Student: What is the starting design, and how does it sit?

Tutor: It is a 66-residue minibinder against a secreted protein. The structures and binding effects here are all predicted rather than measured.

Student: The target sequence is: MLIKTTAAWLFTLGLACTTLSACAAQALQPDQVKPQGLSREQAQQVLEVALKHEDYKLGKPGVFIDGDLADENGNPPHPGYFDFSLGYNDPKAGATEYWGLFSVSTTTGDVWEINSCKRLTGPELKQLQGRIMSRTGKSLGDEKVQREGLGCDEEP

The binder starts as: ESDIVLAAFTIEVEIGGERKEFPVELIRDEENPEKPPRVKIETEPGKPDSKIFRKIIYFLKYLRRR

In silico complex, binder last:
Amino acid sequence: MLIKTTAAWLFTLGLACTTLSACAAQALQPDQVKPQGLSREQAQQVLEVALKHEDYKLGKPGVFIDGDLADENGNPPHPGYFDFSLGYNDPKAGATEYWGLFSVSTTTGDVWEINSCKRLTGPELKQLQGRIMSRTGKSLGDEKVQREGLGCDEEP
Amino acid sequence: ESDIVLAAFTIEVEIGGERKEFPVELIRDEENPEKPPRVKIETEPGKPDSKIFRKIIYFLKYLRRR
Repeated sequence: MLIKTTAAWLFTLGLACTTLSACAAQALQPDQVKPQGLSREQAQQVLEVALKHEDYKLGKPGVFIDGDLADENGNPPHPGYFDFSLGYNDPKAGATEYWGLFSVSTTTGDVWEINSCKRLTGPELKQLQGRIMSRTGKSLGDEKVQREGLGCDEEP
Repeated sequence: ESDIVLAAFTIEVEIGGERKEFPVELIRDEENPEKPPRVKIETEPGKPDSKIFRKIIYFLKYLRRR
């Protein structure tokens, strides 16, 4: 049985060799966001801002974010969004924990945890979303149909 | 840390014609009850299969909407 651990290993190696701390703070300046929206890498950076505000310990050994989520046909499960799972490989046990399933809008940077249907907020996240929407020309109202596709009911 | 097991069950998934069983626990962290329950899936360490776990997580989301 061939397992794709080599691809994950190569991904980890490449990430470990870069100085990302300063780039993360500057990765989403207005001129870096394309009018068509965020890349998956940029959407993950948006997610990390939201997760840090929620006190998720992203630096804890064993914690990972997996952005290669797709439906049975290999398509993004939620049009207009990139999906990410936040997980934790417990070094003391033979188990993996999933801490949440998140969707990030490619045009607004809106962030939802879609198992509990919680919209993530925060002042740094709001500033980043403002920069994204300035470049894409889209608003939260423009994506209402796509947001309904997340399976979270609209608040009354 | 006060973890509460909300549910424990096994999910069978067919992958490439092979049936695989995954013990699953839903765990609430009582110190952070506003966060989603954690989904603990027993697997070999360091070899998570995101397609399987995504199917499980999305299946659990579907059940919550009923």

Tutor: The binder's third strand pairs, backbone to backbone, with target G94, T96 and Y98, while its R38 forms a salt bridge with target E97. Its helix lays F53, I57 and Y58 across a patch including target Y98 and L101.

Student: What happens with R38D and R54S?

Tutor: Predicted binding is reduced. Binder R38 lay against target E97 and W99, and R54 against target L69. The mutant has no reliable pose, so repulsion between aspartate and target E97 is only a guess.

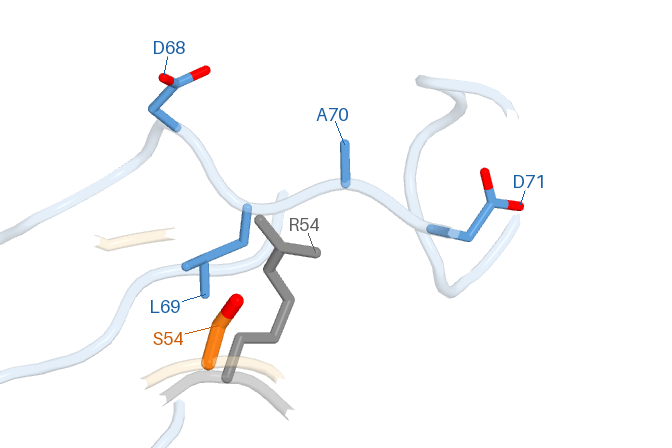
R54S near target L69 and A70, with the old side chain gray, the new one orange and target residues blue. Dashes in these pictures mark polar contacts in a single prediction; the description keeps to bonds found in a majority of the models.

Student: And P48R with R64E?

Tutor: Predicted binding is essentially unchanged. Arginine 48 hydrogen-bonds to target N89, which proline only grazed, while glutamate 64 gives up the hydrogen bond to target N115's backbone. These may cancel.

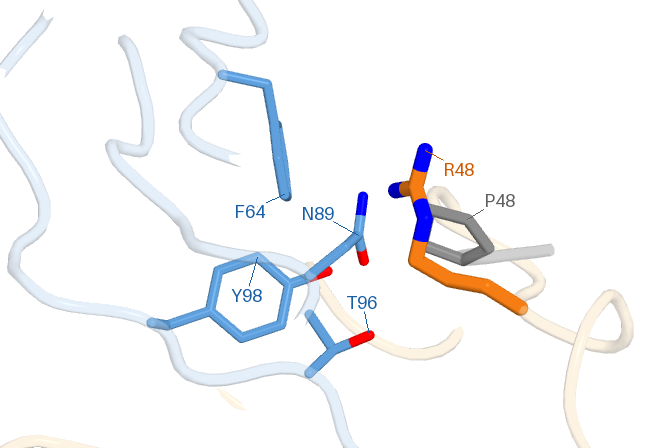
P48R beside target N89 and T96.

Student: What about K40L and E42K?

Tutor: The pair comes out behind in the prediction. Leucine rests on target A95 and E97 as lysine did, and binder position 42 stays peripheral. Losing a positive charge beside that glutamate may be the cost.

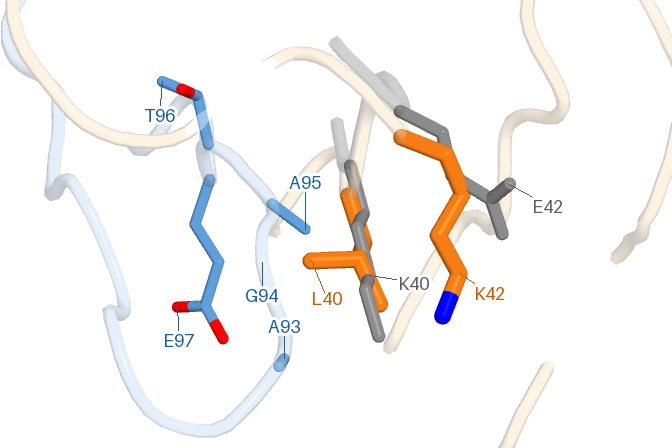
K40L and E42K along target A93 to E97.

Student: How do P37R and R38H fare?

Tutor: Predicted affinity is far lower. Binder P37 only brushed target Y98, whereas R38 held the salt bridge. Without a dependable pose, the new contacts and the cause remain unknown.

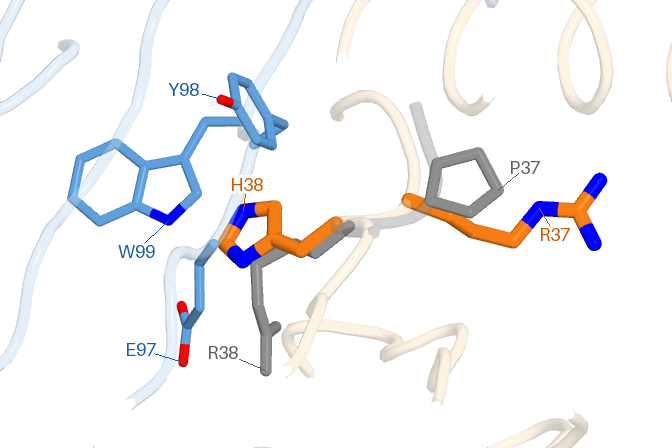
P37R and R38H near target E97, Y98 and W99.

Student: Suppose the swaps are R38K, I57L and R64L.

Tutor: The prediction hardly moves. Lysine preserves the contacts with target E97 and W99. Leucine 57 keeps target Y98 but loses L101, and leucine 64 touches target N115 without hydrogen bonding. The starting design remains the running best.

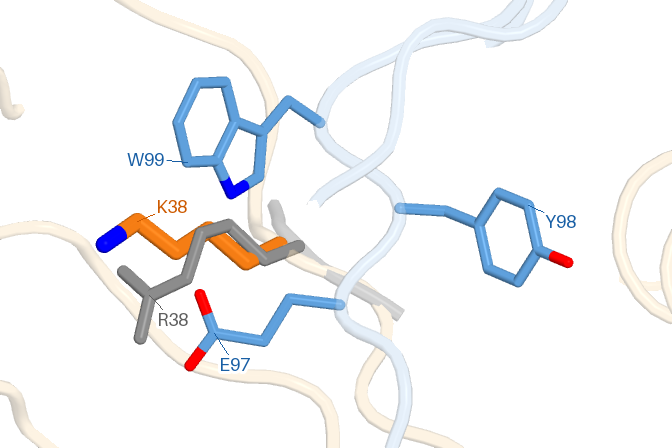
R38K beside target E97 and W99.

Student: What do R38I, E42S and D49Y do?

Tutor: This mutant ranks higher and becomes the running best. Isoleucine sits on target E97 and W99 without a salt bridge, so that bridge is dispensable here. Its branched side chain may suit both the strand and the tryptophan. Binder position 42 still barely reaches the target and 49 has no lasting contact; no swap can claim sole credit.

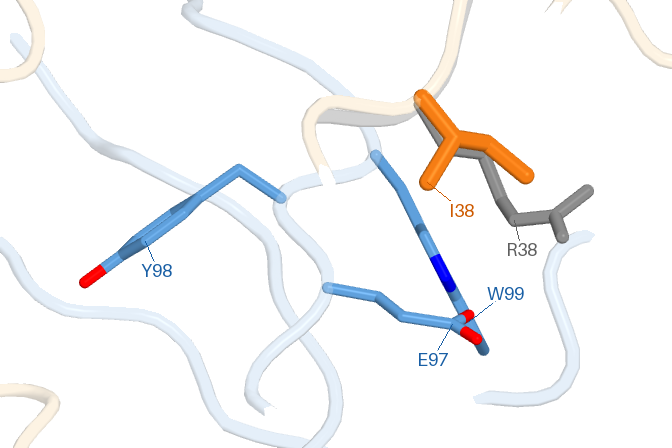
R38I against target E97 and W99.

Student: And I41L with R65F?

Tutor: The predicted effect is negative. Leucine retains the backbone bond to target T96 and the contact with Y98, but phenylalanine loses arginine's hydrogen bond to target G151's backbone. That loss, or leucine's weaker preference for strands, could matter.

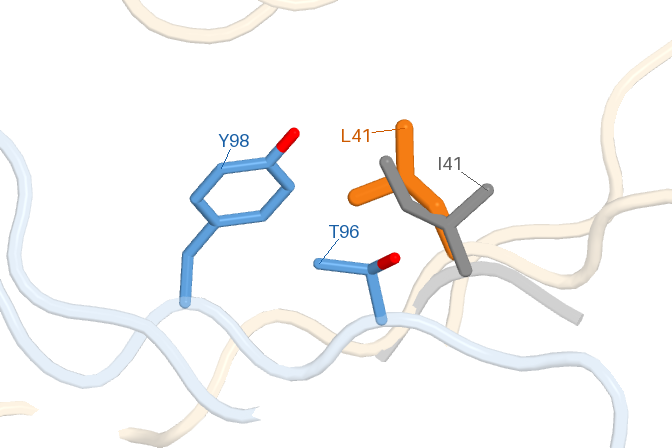
I41L next to target T96 and Y98.

Student: What comes of I41Y and F53L?

Tutor: They come out far behind in the prediction. Tyrosine 41 leans on target T96 instead of Y98, and leucine 53 leaves T96 for target L69 and S85. The binder shifts, and its R54 loses target D66 and L69. The original pair probably fits around target Y98 better.

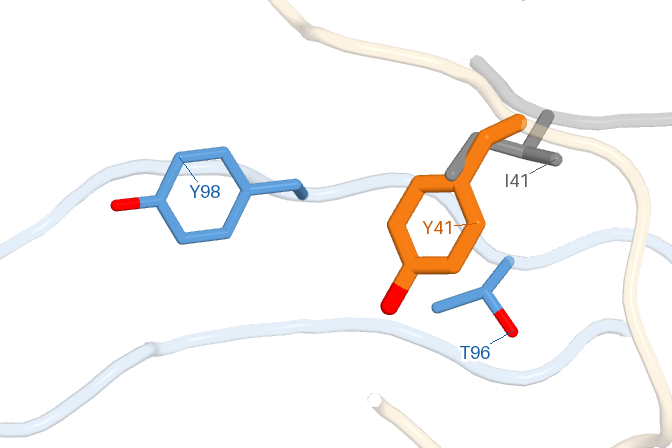
I41Y beside target T96 and Y98.

Student: How about T43G and K61R?

Tutor: Predicted binding is improved, and both carry into the running best. Glycine keeps the backbone pairing with target G94, though threonine's extra hydrogen bond goes. Arginine leaves target L101 but bonds to the backbone of target I114 as well as L150. Its broad guanidinium group plausibly suits this cluster of carbonyls.

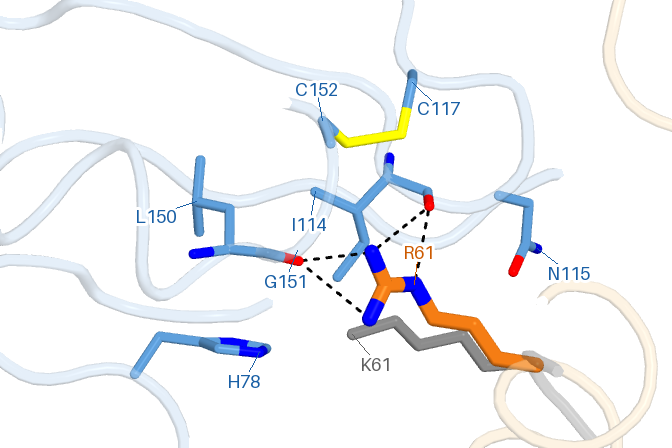
K61R near target I114, L150 and G151.

Student: What if the swaps are I38K and E44S?

Tutor: The mutant ranks much lower. Lysine restores the salt bridge to target E97, and serine just reaches target G94 and T96, but the pose moves and binder F53 loses T96. Charge pairing at binder position 38 apparently guarantees nothing.

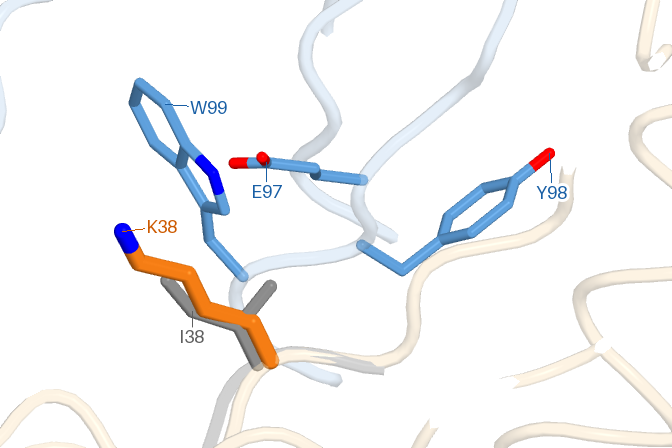
I38K facing target E97 and W99.

Student: And P37Q with K40R?

Tutor: Predicted affinity is higher, making this the running best. Glutamine, like proline, only skims the target, and arginine lies on target A95 and E97 as lysine did. The binder resettles, however: its Y49 gains packing and a backbone hydrogen bond with target Y98, and S50 bonds to target D66. This may outweigh losses such as binder R54's salt bridge to D66.

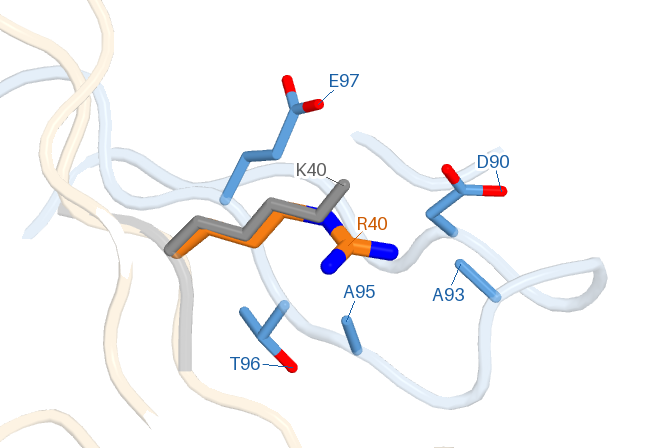
K40R near target D90, A95 and E97.

Student: What do E34D and F53A give?

Tutor: Predicted binding stays about level. Aspartate grazes target K118, where glutamate had no stable contact. Alanine keeps target Y98 but loses S85, G100 and L101. The contacts don't explain why removing the ring is tolerated.

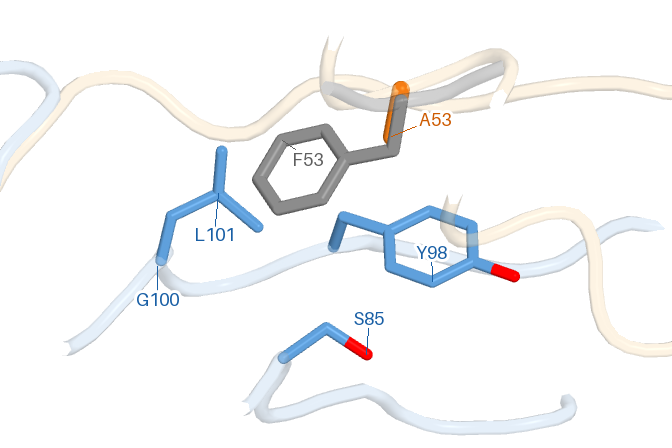
F53A by target S85, Y98, G100 and L101.

Student: How do V39A and Y49Q do?

Tutor: They rank lower. Both keep their backbone bonds to target Y98, but glutamine lacks tyrosine's packing against it, and binder S50 loses its backbone bond there. Alanine also favors strands less than valine, so either swap could contribute.

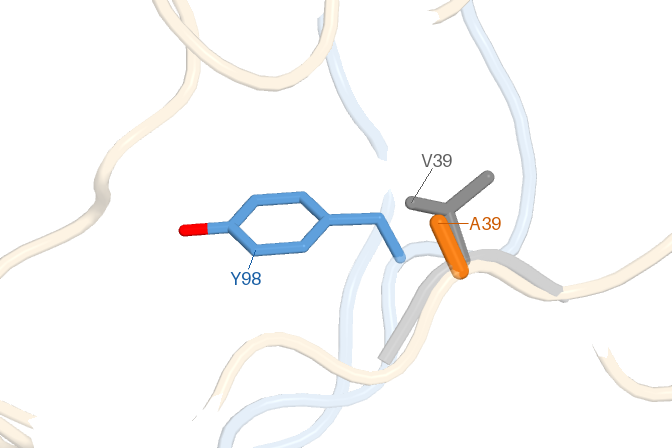
V39A opposite target Y98.

Student: What about E34D, K35H and R64L?

Tutor: Together their predicted effect is negative. Aspartate again grazes target K118, histidine preserves lysine's contacts with target E54 and Y56, and leucine loses the hydrogen bonds to target N115. The binder shifts, detaching its Y49 from target Y98. E34D and R64L each appeared in neutral mutants, so blame is uncertain.

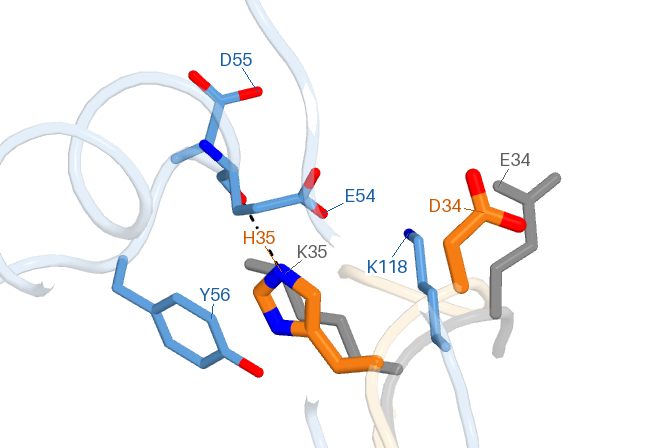
K35H and E34D near target E54, Y56 and K118.

Student: And I38V, P48W and Y49E?

Tutor: Predicted binding is sharply reduced. Valine still meets target E97 and W99, while tryptophan finds no firm contact where proline had slight ones. Glutamate bonds to target T96 and still touches Y98, but loses the backbone bond to it. Binder K51 and R54 let go of target L69, suggesting a looser helix.

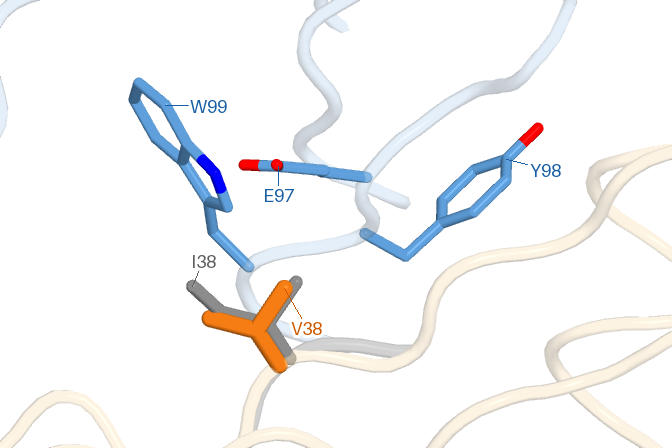
I38V beside target E97 and W99.

Student: What happens with K35P and I41M?

Tutor: Predicted affinity is lower. Proline touches target Y56 and W99 but cannot donate lysine's hydrogen bond to target E54's backbone. Methionine keeps isoleucine's contacts, yet binder Y49 stops packing on target Y98 and P36 leaves target E113. Those losses may account for it.

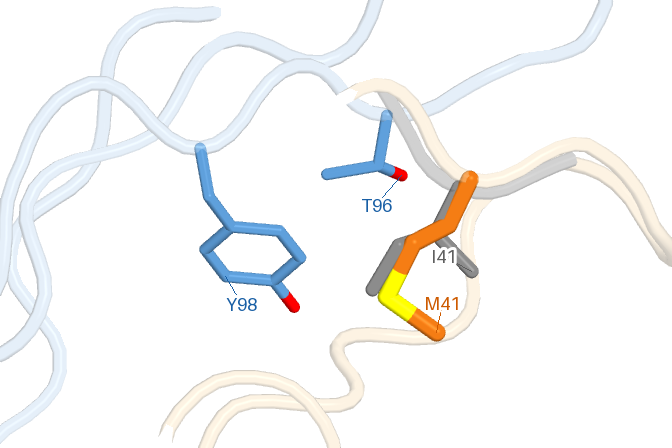
I41M near target T96 and Y98.

Student: Which design is best overall?

Tutor: The one carrying P37Q, R38I, K40R, E42S, T43G, D49Y and K61R. It comes out far ahead of the start in the prediction, with a confidently modelled interface.

Its sequence is: ESDIVLAAFTIEVEIGGERKEFPVELIRDEENPEKPQIVRISGEPGKPYSKIFRKIIYFLRYLRRR

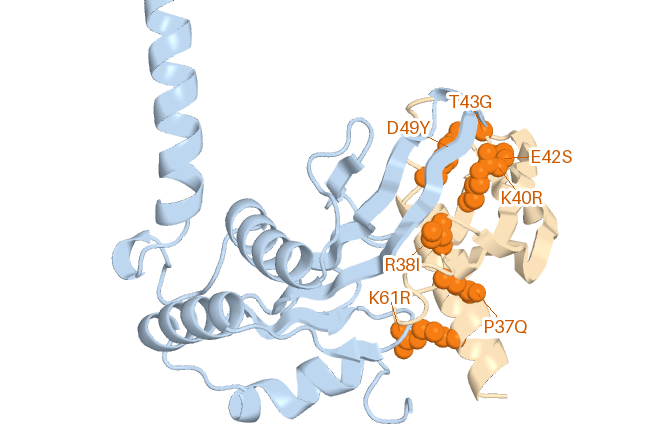
The final complex, with the target pale blue, the binder pale orange and side chains that differ from the start as orange spheres.

Student: So what does this target want from a binder?

Tutor: The predictions favor a strand paired with target G94, T96 and Y98 through binder positions 43, 41 and 39. They favor branched hydrophobic side chains at 38, 39 and 41, a positive one at 40 beside target E97, and tyrosine at 49 against target Y98.

Around that core, they favor binder K35 bonding to target E54, S50 to target D66, and arginine at 61 reaching the backbone of target I114, L150 and G151. Binder F53 and R64 make contacts but look more negotiable.

They weigh against aspartate or histidine at binder position 38, replacing I41 or K35, and trading Y49 for glutamine or glutamate. Every mutant combines swaps, so these preferences are inferences.